# A minibinder for a bacterial helix-turn-helix protein

Target, a bacterial helix-turn-helix protein: MRNICEKFGDNVRKFRSKMKLSQEELAGRCELHRTYISAVERGLRSVSLKNIEILARELKIEIYQLFIFEEEKNDE

Starting binder: ESERERIKELLKRFIRELAENPSKENVKRILRELKEEVKSERILEAIELLEIAIEEEDDDELAAAFAQKFLEGLIALLQ

Structure prediction before any mutation:
């Protein structure tokens, strides 16, 4: 039952980390609360299409990249 | 190769169909049909997540525009 929301959240965290942004900094750029970003990254809530678009824009990626899940290897 | 090209042509057809009928119902049909043709587990999971988000969206034109961007992204991924 572990789920697509958790995989999505892992992607958000991954791309946020690549940009070296804190959760608070990303939330500020998206005009969202930090606790919302935290919950999304932990897979505790789904994300509206509007917010997915905003996240992709602020993370400087294409929207499909938040939906494609990759298994991580040691510092690829 | 021919599989990749087949899927790219299918995606182009679906994008045209969305442009002609930008409705949530058409988005849902197209995603169901795409899932029948795609073998990649990662892409199948992505489509399933998109279906969940589309289902919760009440704006047909927003859903169709978002789906179009998603399909265009898949074409680029398959290049």
């Amino acid at each position: 039952m572990r789920n697509i929301c958790e995989k999505f959240g892992d992607n958000v965290r991954k791309f946020r980390s690549k940009m070296k942004l804190s959760q608070e900094e990303l939330a500020g750029r998206c005009e969202l609360h930090r606790t919302y970003i935290s919950a999304v990254e932990r897979g505790l809530r789904s994300v509206s299409l509007k917010n997915i678009e905003i996240l992709a824009r602020e993370l400087k990626i294409e929207i499909y990249q938040l939906f494609i899940f990759e298994e991580e290897k040691n510092d690829e | 190769e021919s599989e990749r090209e087949r899927i790219k042509e299918l995606l182009k057809r679906f994008i045209r169909e969305l442009a002609e009928n930008p409705s949530k119902e058409n988005v849902k049909r197209i995603l169901r049909e795409l899932k029948e043709e795609v073998k990649s587990e990662r892409i199948l999971e992505a489509i399933e997540l998109l279906e969940i988000a589309i289902e919760e969206e009440d704006d047909d034109e927003l859903a169709a525009a978002f789906a179009q961007k998603f399909l265009e992204g898949l074409i680029a991924l398959l290049q």

The structures and binding effects described here, however plausible, were computed and not measured.

## Binder helices 3 and 4

The first mutant combined p.Glu56Tyr and p.Gly73Arg, at binder positions that had only grazed target Ser46 and Tyr64, respectively. The pair was expected to reduce affinity greatly. No reliable binding geometry emerged, so the fault could not be located.

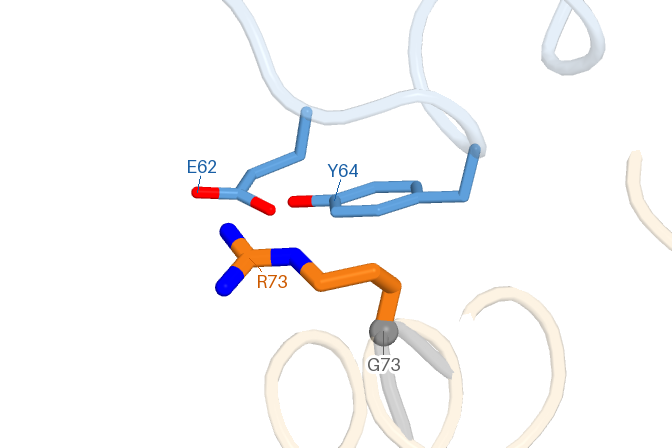
Substitution p.Gly73Arg, overlaid on the earlier design's pose near target Glu62 and Tyr64, with the old side chain gray, the new one orange and target residues blue. Here and below, any dashes link polar atoms that lie close in one sampled model; the description keeps to bonds found in a majority of the models.

Binder Leu49 lay against target Ile4, Phe8 and Phe67, and binder Leu77 against target Tyr64. With p.Leu49Tyr and p.Leu77Gly, the modelled interaction got weaker. The tyrosine added target Cys5 and a hydrogen bond to the Val47 backbone, but glycine lost its contact. Either crowding by the ring or the missing leucine could have outweighed the gains.

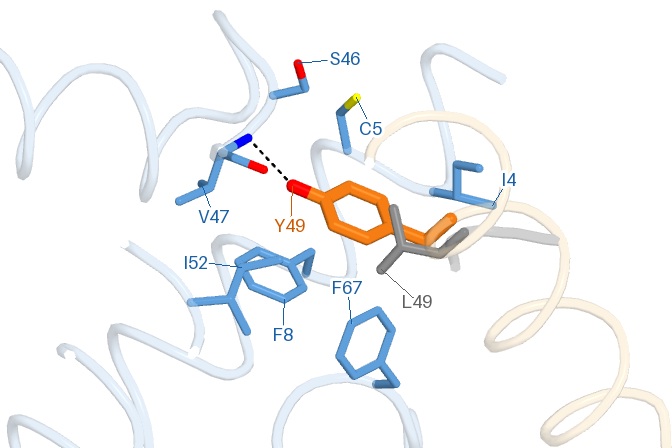
Substitution p.Leu49Tyr beside target Ile4, Cys5, Phe8, Val47 and Phe67.

Next came p.Phe66Trp, p.Lys69Arg and p.Gly73Lys. Binder Phe66 had covered target Leu49, Ile52, Glu53, Ile63 and Phe67, while binder Lys69 formed a salt bridge with that glutamate and touched Ile63. This mutant was inferior by the score. Tryptophan found no new partners and Lys73 rested on target Tyr64, but arginine lost the salt bridge despite its positive charge, a plausible cost.

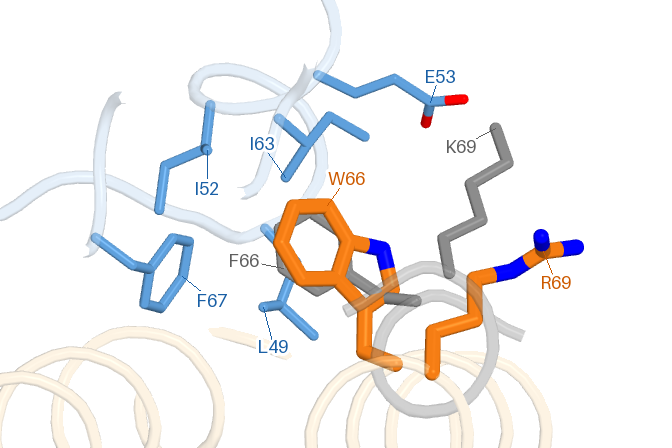
Substitutions p.Phe66Trp and p.Lys69Arg with target Leu49, Ile52, Glu53, Ile63 and Phe67.

Another mutant carried p.Glu45Pro, p.Leu50Phe and p.Ala63Val. Binder Glu45 had paired with target Lys7 and touched Phe69; the leucine met target Phe67, and the alanine brushed target Leu49. A weaker binder was expected. Phenylalanine and valine kept their predecessors' partners, whereas proline kept none and, lacking an amide hydrogen, may have strained helix 3.

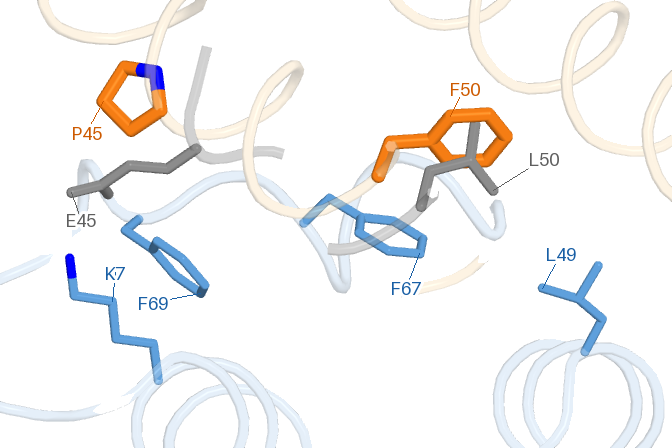
Substitutions p.Glu45Pro and p.Leu50Phe near target Lys7, Phe67 and Phe69.

The substitutions p.Arg42Tyr, p.Ala46Asp and p.Phe70Tyr replaced an arginine skimming target residues 67–70, an alanine against target Phe67, and a phenylalanine against target Tyr64 and Phe67. The modelled interaction became much weaker, and the binder could not be placed with confidence. Pressing a carboxylate against an aromatic ring was one possible cause.

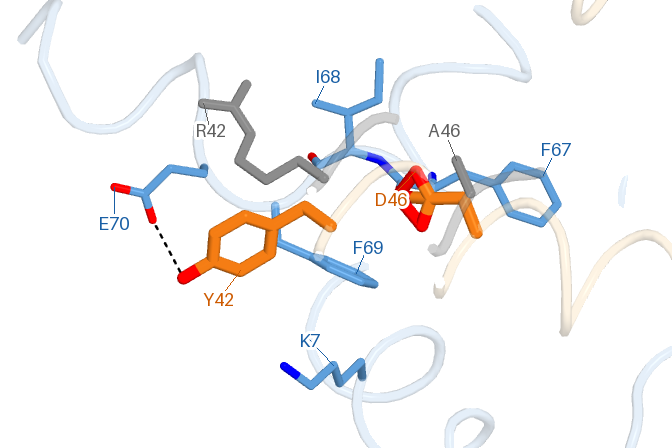
Substitutions p.Arg42Tyr and p.Ala46Asp near target Phe67, Ile68, Phe69 and Glu70.

Binder Glu57, in a loop, leaned on target Leu49. Its substitution, p.Glu57Ser, accompanied p.Phe66Trp and p.Lys69Thr at the broad hydrophobic contact and neighboring salt bridge. The result was far inferior by the score, with no dependable pose. Threonine could not have supplied the charge that paired with target Glu53, although its share of the loss was unknown.

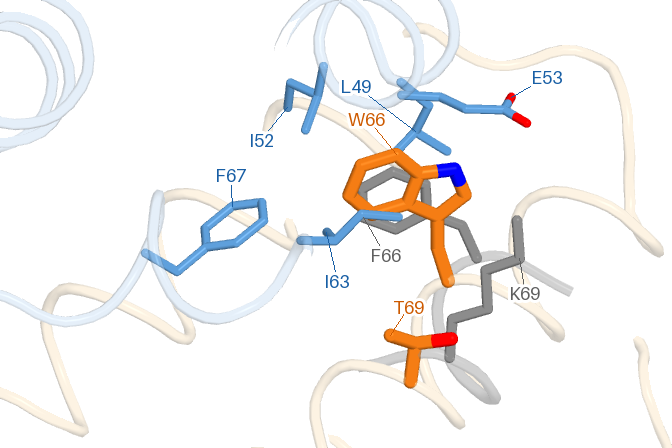
Substitutions p.Phe66Trp and p.Lys69Thr with target Leu49, Glu53, Ile63 and Phe67.

With p.Glu45Met, p.Leu49Phe and p.Leu77Val, the contacts altered were those to target Lys7 and Phe69, the Ile4–Phe8–Phe67 cluster, and Tyr64. The combination was expected to reduce affinity. All these partners remained and the new ring added target Cys5, but methionine could not form the salt bridge. Lost charge pairing or excess bulk may have been responsible.

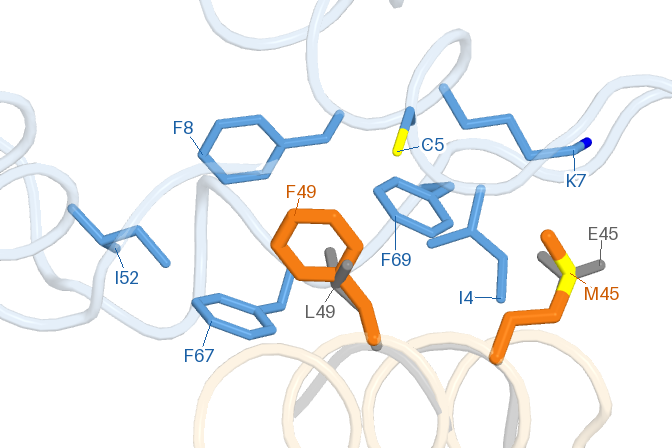
Substitutions p.Leu49Phe and p.Glu45Met beside target Ile4, Cys5, Lys7, Phe8 and Phe69.

## Around target Phe67

The starting design, still the incumbent, next received p.Lys8Ile, p.Leu49Ala and p.Phe70Val. The lysine had no lasting target contact, the leucine occupied the Ile4–Phe8–Phe67 cluster, and the phenylalanine met target Tyr64 and Phe67. The modelled interaction got stronger, and this mutant became the incumbent.

Binder Ile8 stayed off the interface, Ala49 touched target Phe67 and Phe69, and Val70 retained target Phe67. Binder Arg42 gained target Ile68, while binder Glu45 and Ile52 gained target Ile4. Smaller side chains may have let the helices settle differently, though no substitution could be credited alone.

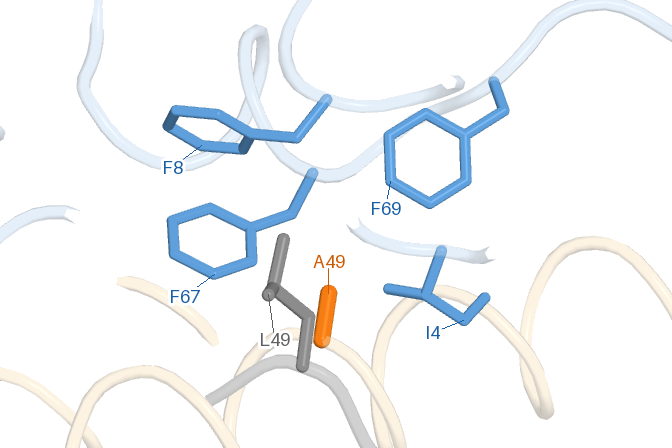
Substitution p.Leu49Ala with target Ile4, Phe8, Phe67 and Phe69.

In the new incumbent, binder Ala53 touched target Phe67, Lys69 still bridged to target Glu53, and Leu77 now met target Ile68. Introducing p.Ala53Arg, p.Lys69Tyr and p.Leu77Phe was expected to give a much weaker binder. Arginine hydrogen-bonded to the target Val47 backbone and phenylalanine added target Tyr64, but the salt bridge vanished. The arginine also lay against target Leu49, Ile52 and Phe67, probably poor surroundings for a charge.

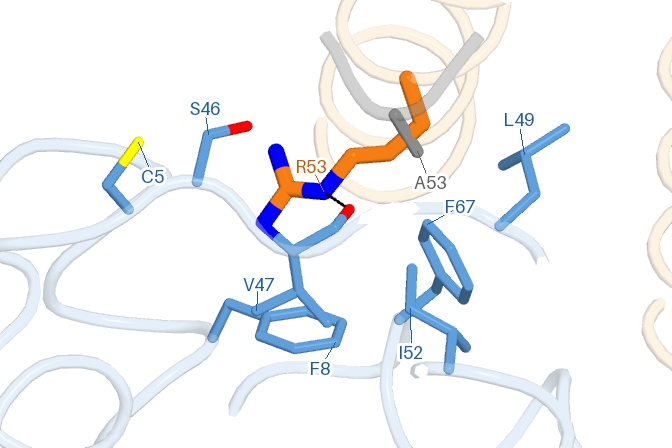
Substitution p.Ala53Arg among target Val47, Leu49, Ile52 and Phe67.

At the same three positions, p.Ala53Tyr, p.Lys69Tyr and p.Leu77Met proved inferior by the score. Binder Tyr53 spread over target Phe8, Ser46, Val47, Ile52 and Phe67, Tyr69 touched target Ile63, and Met77 added target Tyr64. However, the salt bridge was absent and binder Glu45 lost packing with target Ile4 and Lys7, suggesting that added bulk had displaced helix 3.

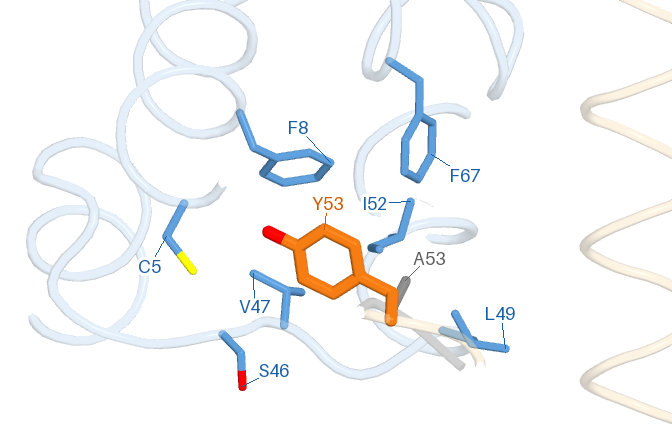
Substitution p.Ala53Tyr among target Phe8, Ser46, Val47, Ile52 and Phe67.

A related mutant joined p.Ala53Tyr and p.Lys69Leu with p.Ile54Leu, whose isoleucine had rested on target Leu49. The modelled interaction weakened. Tyrosine made the same contacts as before and Leu54 kept its partner, but binder Leu69 scarcely reached target Ile63. Because these enlargements at position 53 all coincided with loss of the salt bridge, the two effects could not be separated.

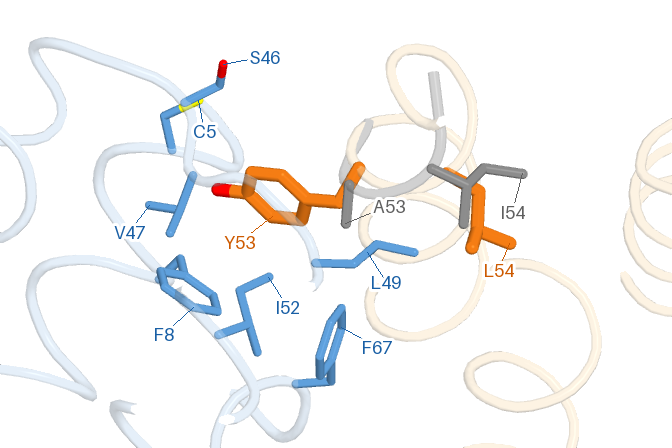
Substitutions p.Ala53Tyr and p.Ile54Leu near target Phe8, Val47, Leu49, Ile52 and Phe67.

Binder Ala46 and Leu77, against target Phe67 and Ile68 respectively, were changed by p.Ala46Val and p.Leu77Asp. This was expected to reduce affinity. Both kept their partners, but other contacts disappeared, including that of binder Leu50 with target Phe67. Valine's branch may have acted as a wedge, and aspartate was probably ill suited to a hydrophobic neighbor.

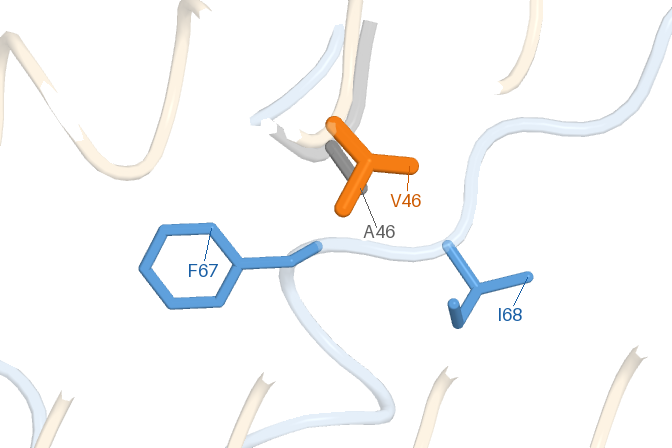
Substitution p.Ala46Val beside target Phe67 and Ile68.

## The patch around target Leu49 and Glu53

The pair p.Phe66Lys and p.Gly73Tyr altered the ring spanning target Leu49, Ile52, Glu53, Ile63 and Phe67, and the glycine near target Tyr64. The mutant was far inferior by the score and yielded no trustworthy pose. Despite the nearby glutamate, this mostly nonpolar patch probably disfavored lysine; tyrosine may also have lacked room.

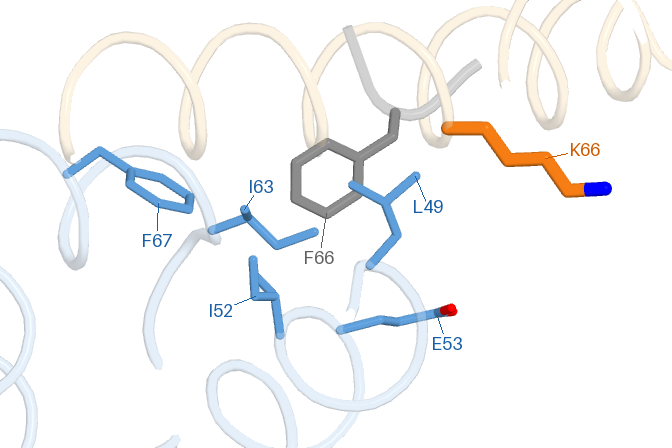
Substitution p.Phe66Lys with target Leu49, Ile52, Glu53, Ile63 and Phe67.

That ring and the alanine touching target Phe67 were then replaced through p.Phe66Val and p.Ala53Pro. These substitutions were expected to enhance affinity, and the mutant became the incumbent. Binder Val66 touched only target Leu49 and Glu53, while Pro53 lay against target Leu49 and Ile52. Two compact nonpolar residues may have fitted the patch better, although the shortened contact list did not itself explain the gain.

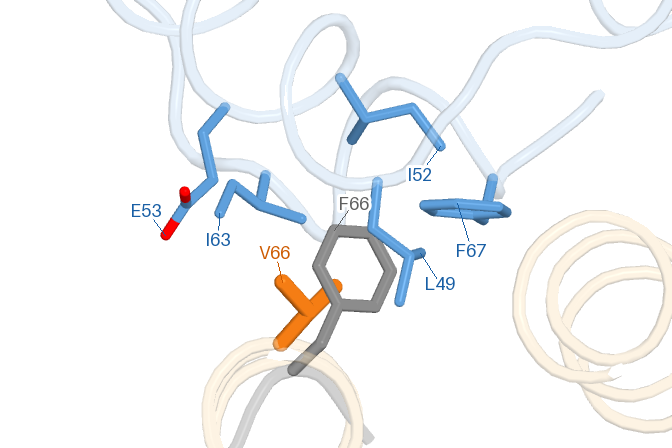
Substitution p.Phe66Val with target Leu49, Ile52, Glu53, Ile63 and Phe67.

## The rim of the interface

Neither binder Glu41 nor Gln68 touched the target consistently, whereas Leu77 met target Ile68. With p.Glu41Gln, p.Gln68Ile and p.Leu77Val, the modelled interaction was essentially unchanged, and the incumbent stayed. The first two positions remained out of contact, and valine added target Tyr64 without evident benefit.

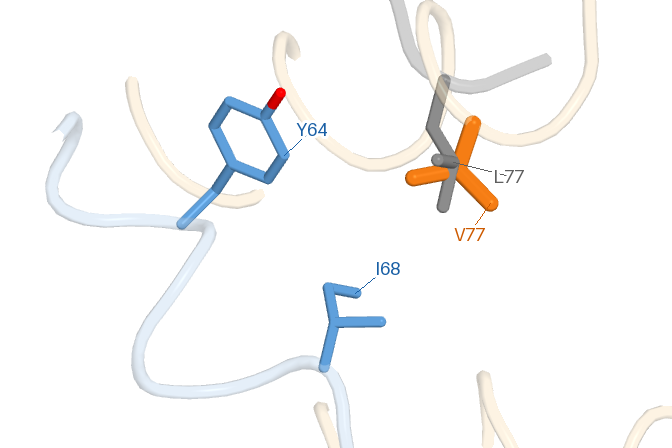
Substitution p.Leu77Val beside target Tyr64 and Ile68.

The same p.Leu77Val was paired with p.Ala63Thr, at an alanine barely reaching target Leu49. This mutant was about equal by the score and was not retained. Threonine packed against that leucine, and valine again met target Tyr64 and Ile68. Both positions apparently tolerated modest changes.

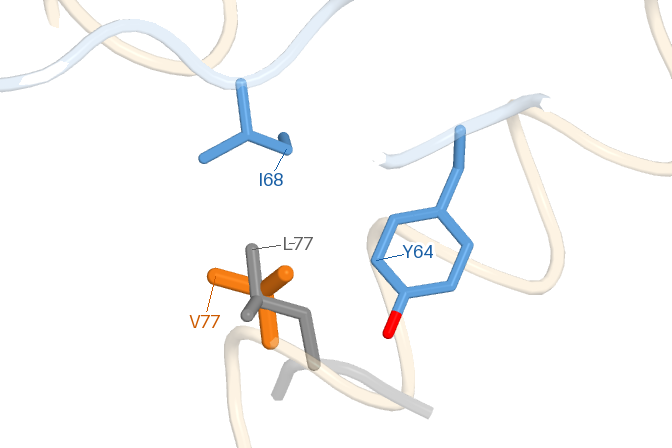
Substitution p.Leu77Val, from the mutant also carrying p.Ala63Thr, near target Tyr64 and Ile68.

Binder Ile54 and Leu62 both touched target Leu49, the latter also meeting target Lys50. Their substitutions, p.Ile54Val and p.Leu62Phe, came with p.Leu77Gly at the contact with target Ile68. The product was expected to be a weaker binder. Phenylalanine reached target Glu53, but binder Val66 lost that contact, Val54 only brushed target Leu49, and glycine lost its partner. Thinner hydrophobic packing was a likely cause.

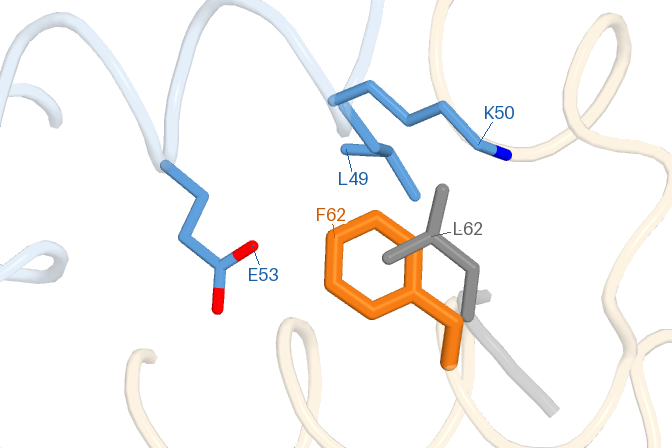
Substitution p.Leu62Phe with target Leu49, Lys50 and Glu53.

## The interface as a whole

The best design carried p.Lys8Ile, p.Leu49Ala, p.Ala53Pro, p.Phe66Val and p.Phe70Val. Its interface was confidently modelled, and it was expected to be a far stronger binder than the start.

Final binder: ESERERIIELLKRFIRELAENPSKENVKRILRELKEEVKSERILEAIEALEIPIEEEDDDELAAAVAQKVLEGLIALLQ

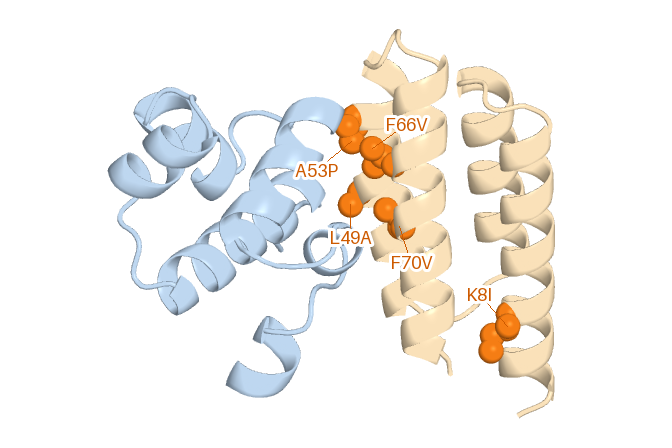
The final complex, with the target pale blue, the binder pale orange and side chains differing from the start as orange spheres.

The predictions favored compact nonpolar side chains over two hydrophobic patches. Binder Ala46, Ala49, Leu50 and Val70 surrounded target Phe67, while Pro53, Ile54, Leu62 and Val66 gathered around target Leu49, flanked by Glu57. At the rim, binder Ile52 met target Ile4, and leucine or valine at position 77 covered target Ile68.

Charge was favored at the edges, where binder Glu45 paired with target Lys7 and binder Arg42 with target Glu70. Every mutant replacing binder Glu45 or Lys69 fared worse, although the lysine's salt bridge was not among the final contacts.

Since substitutions always came in groups, the cautions remained inferences. The predictions disfavored large side chains at binder positions 49, 53 and 73, anything larger than alanine at 46, tryptophan or lysine at 66, and glycine or aspartate at 77. A close fit of small side chains appeared to suit this target better than additional contacts from bulky ones.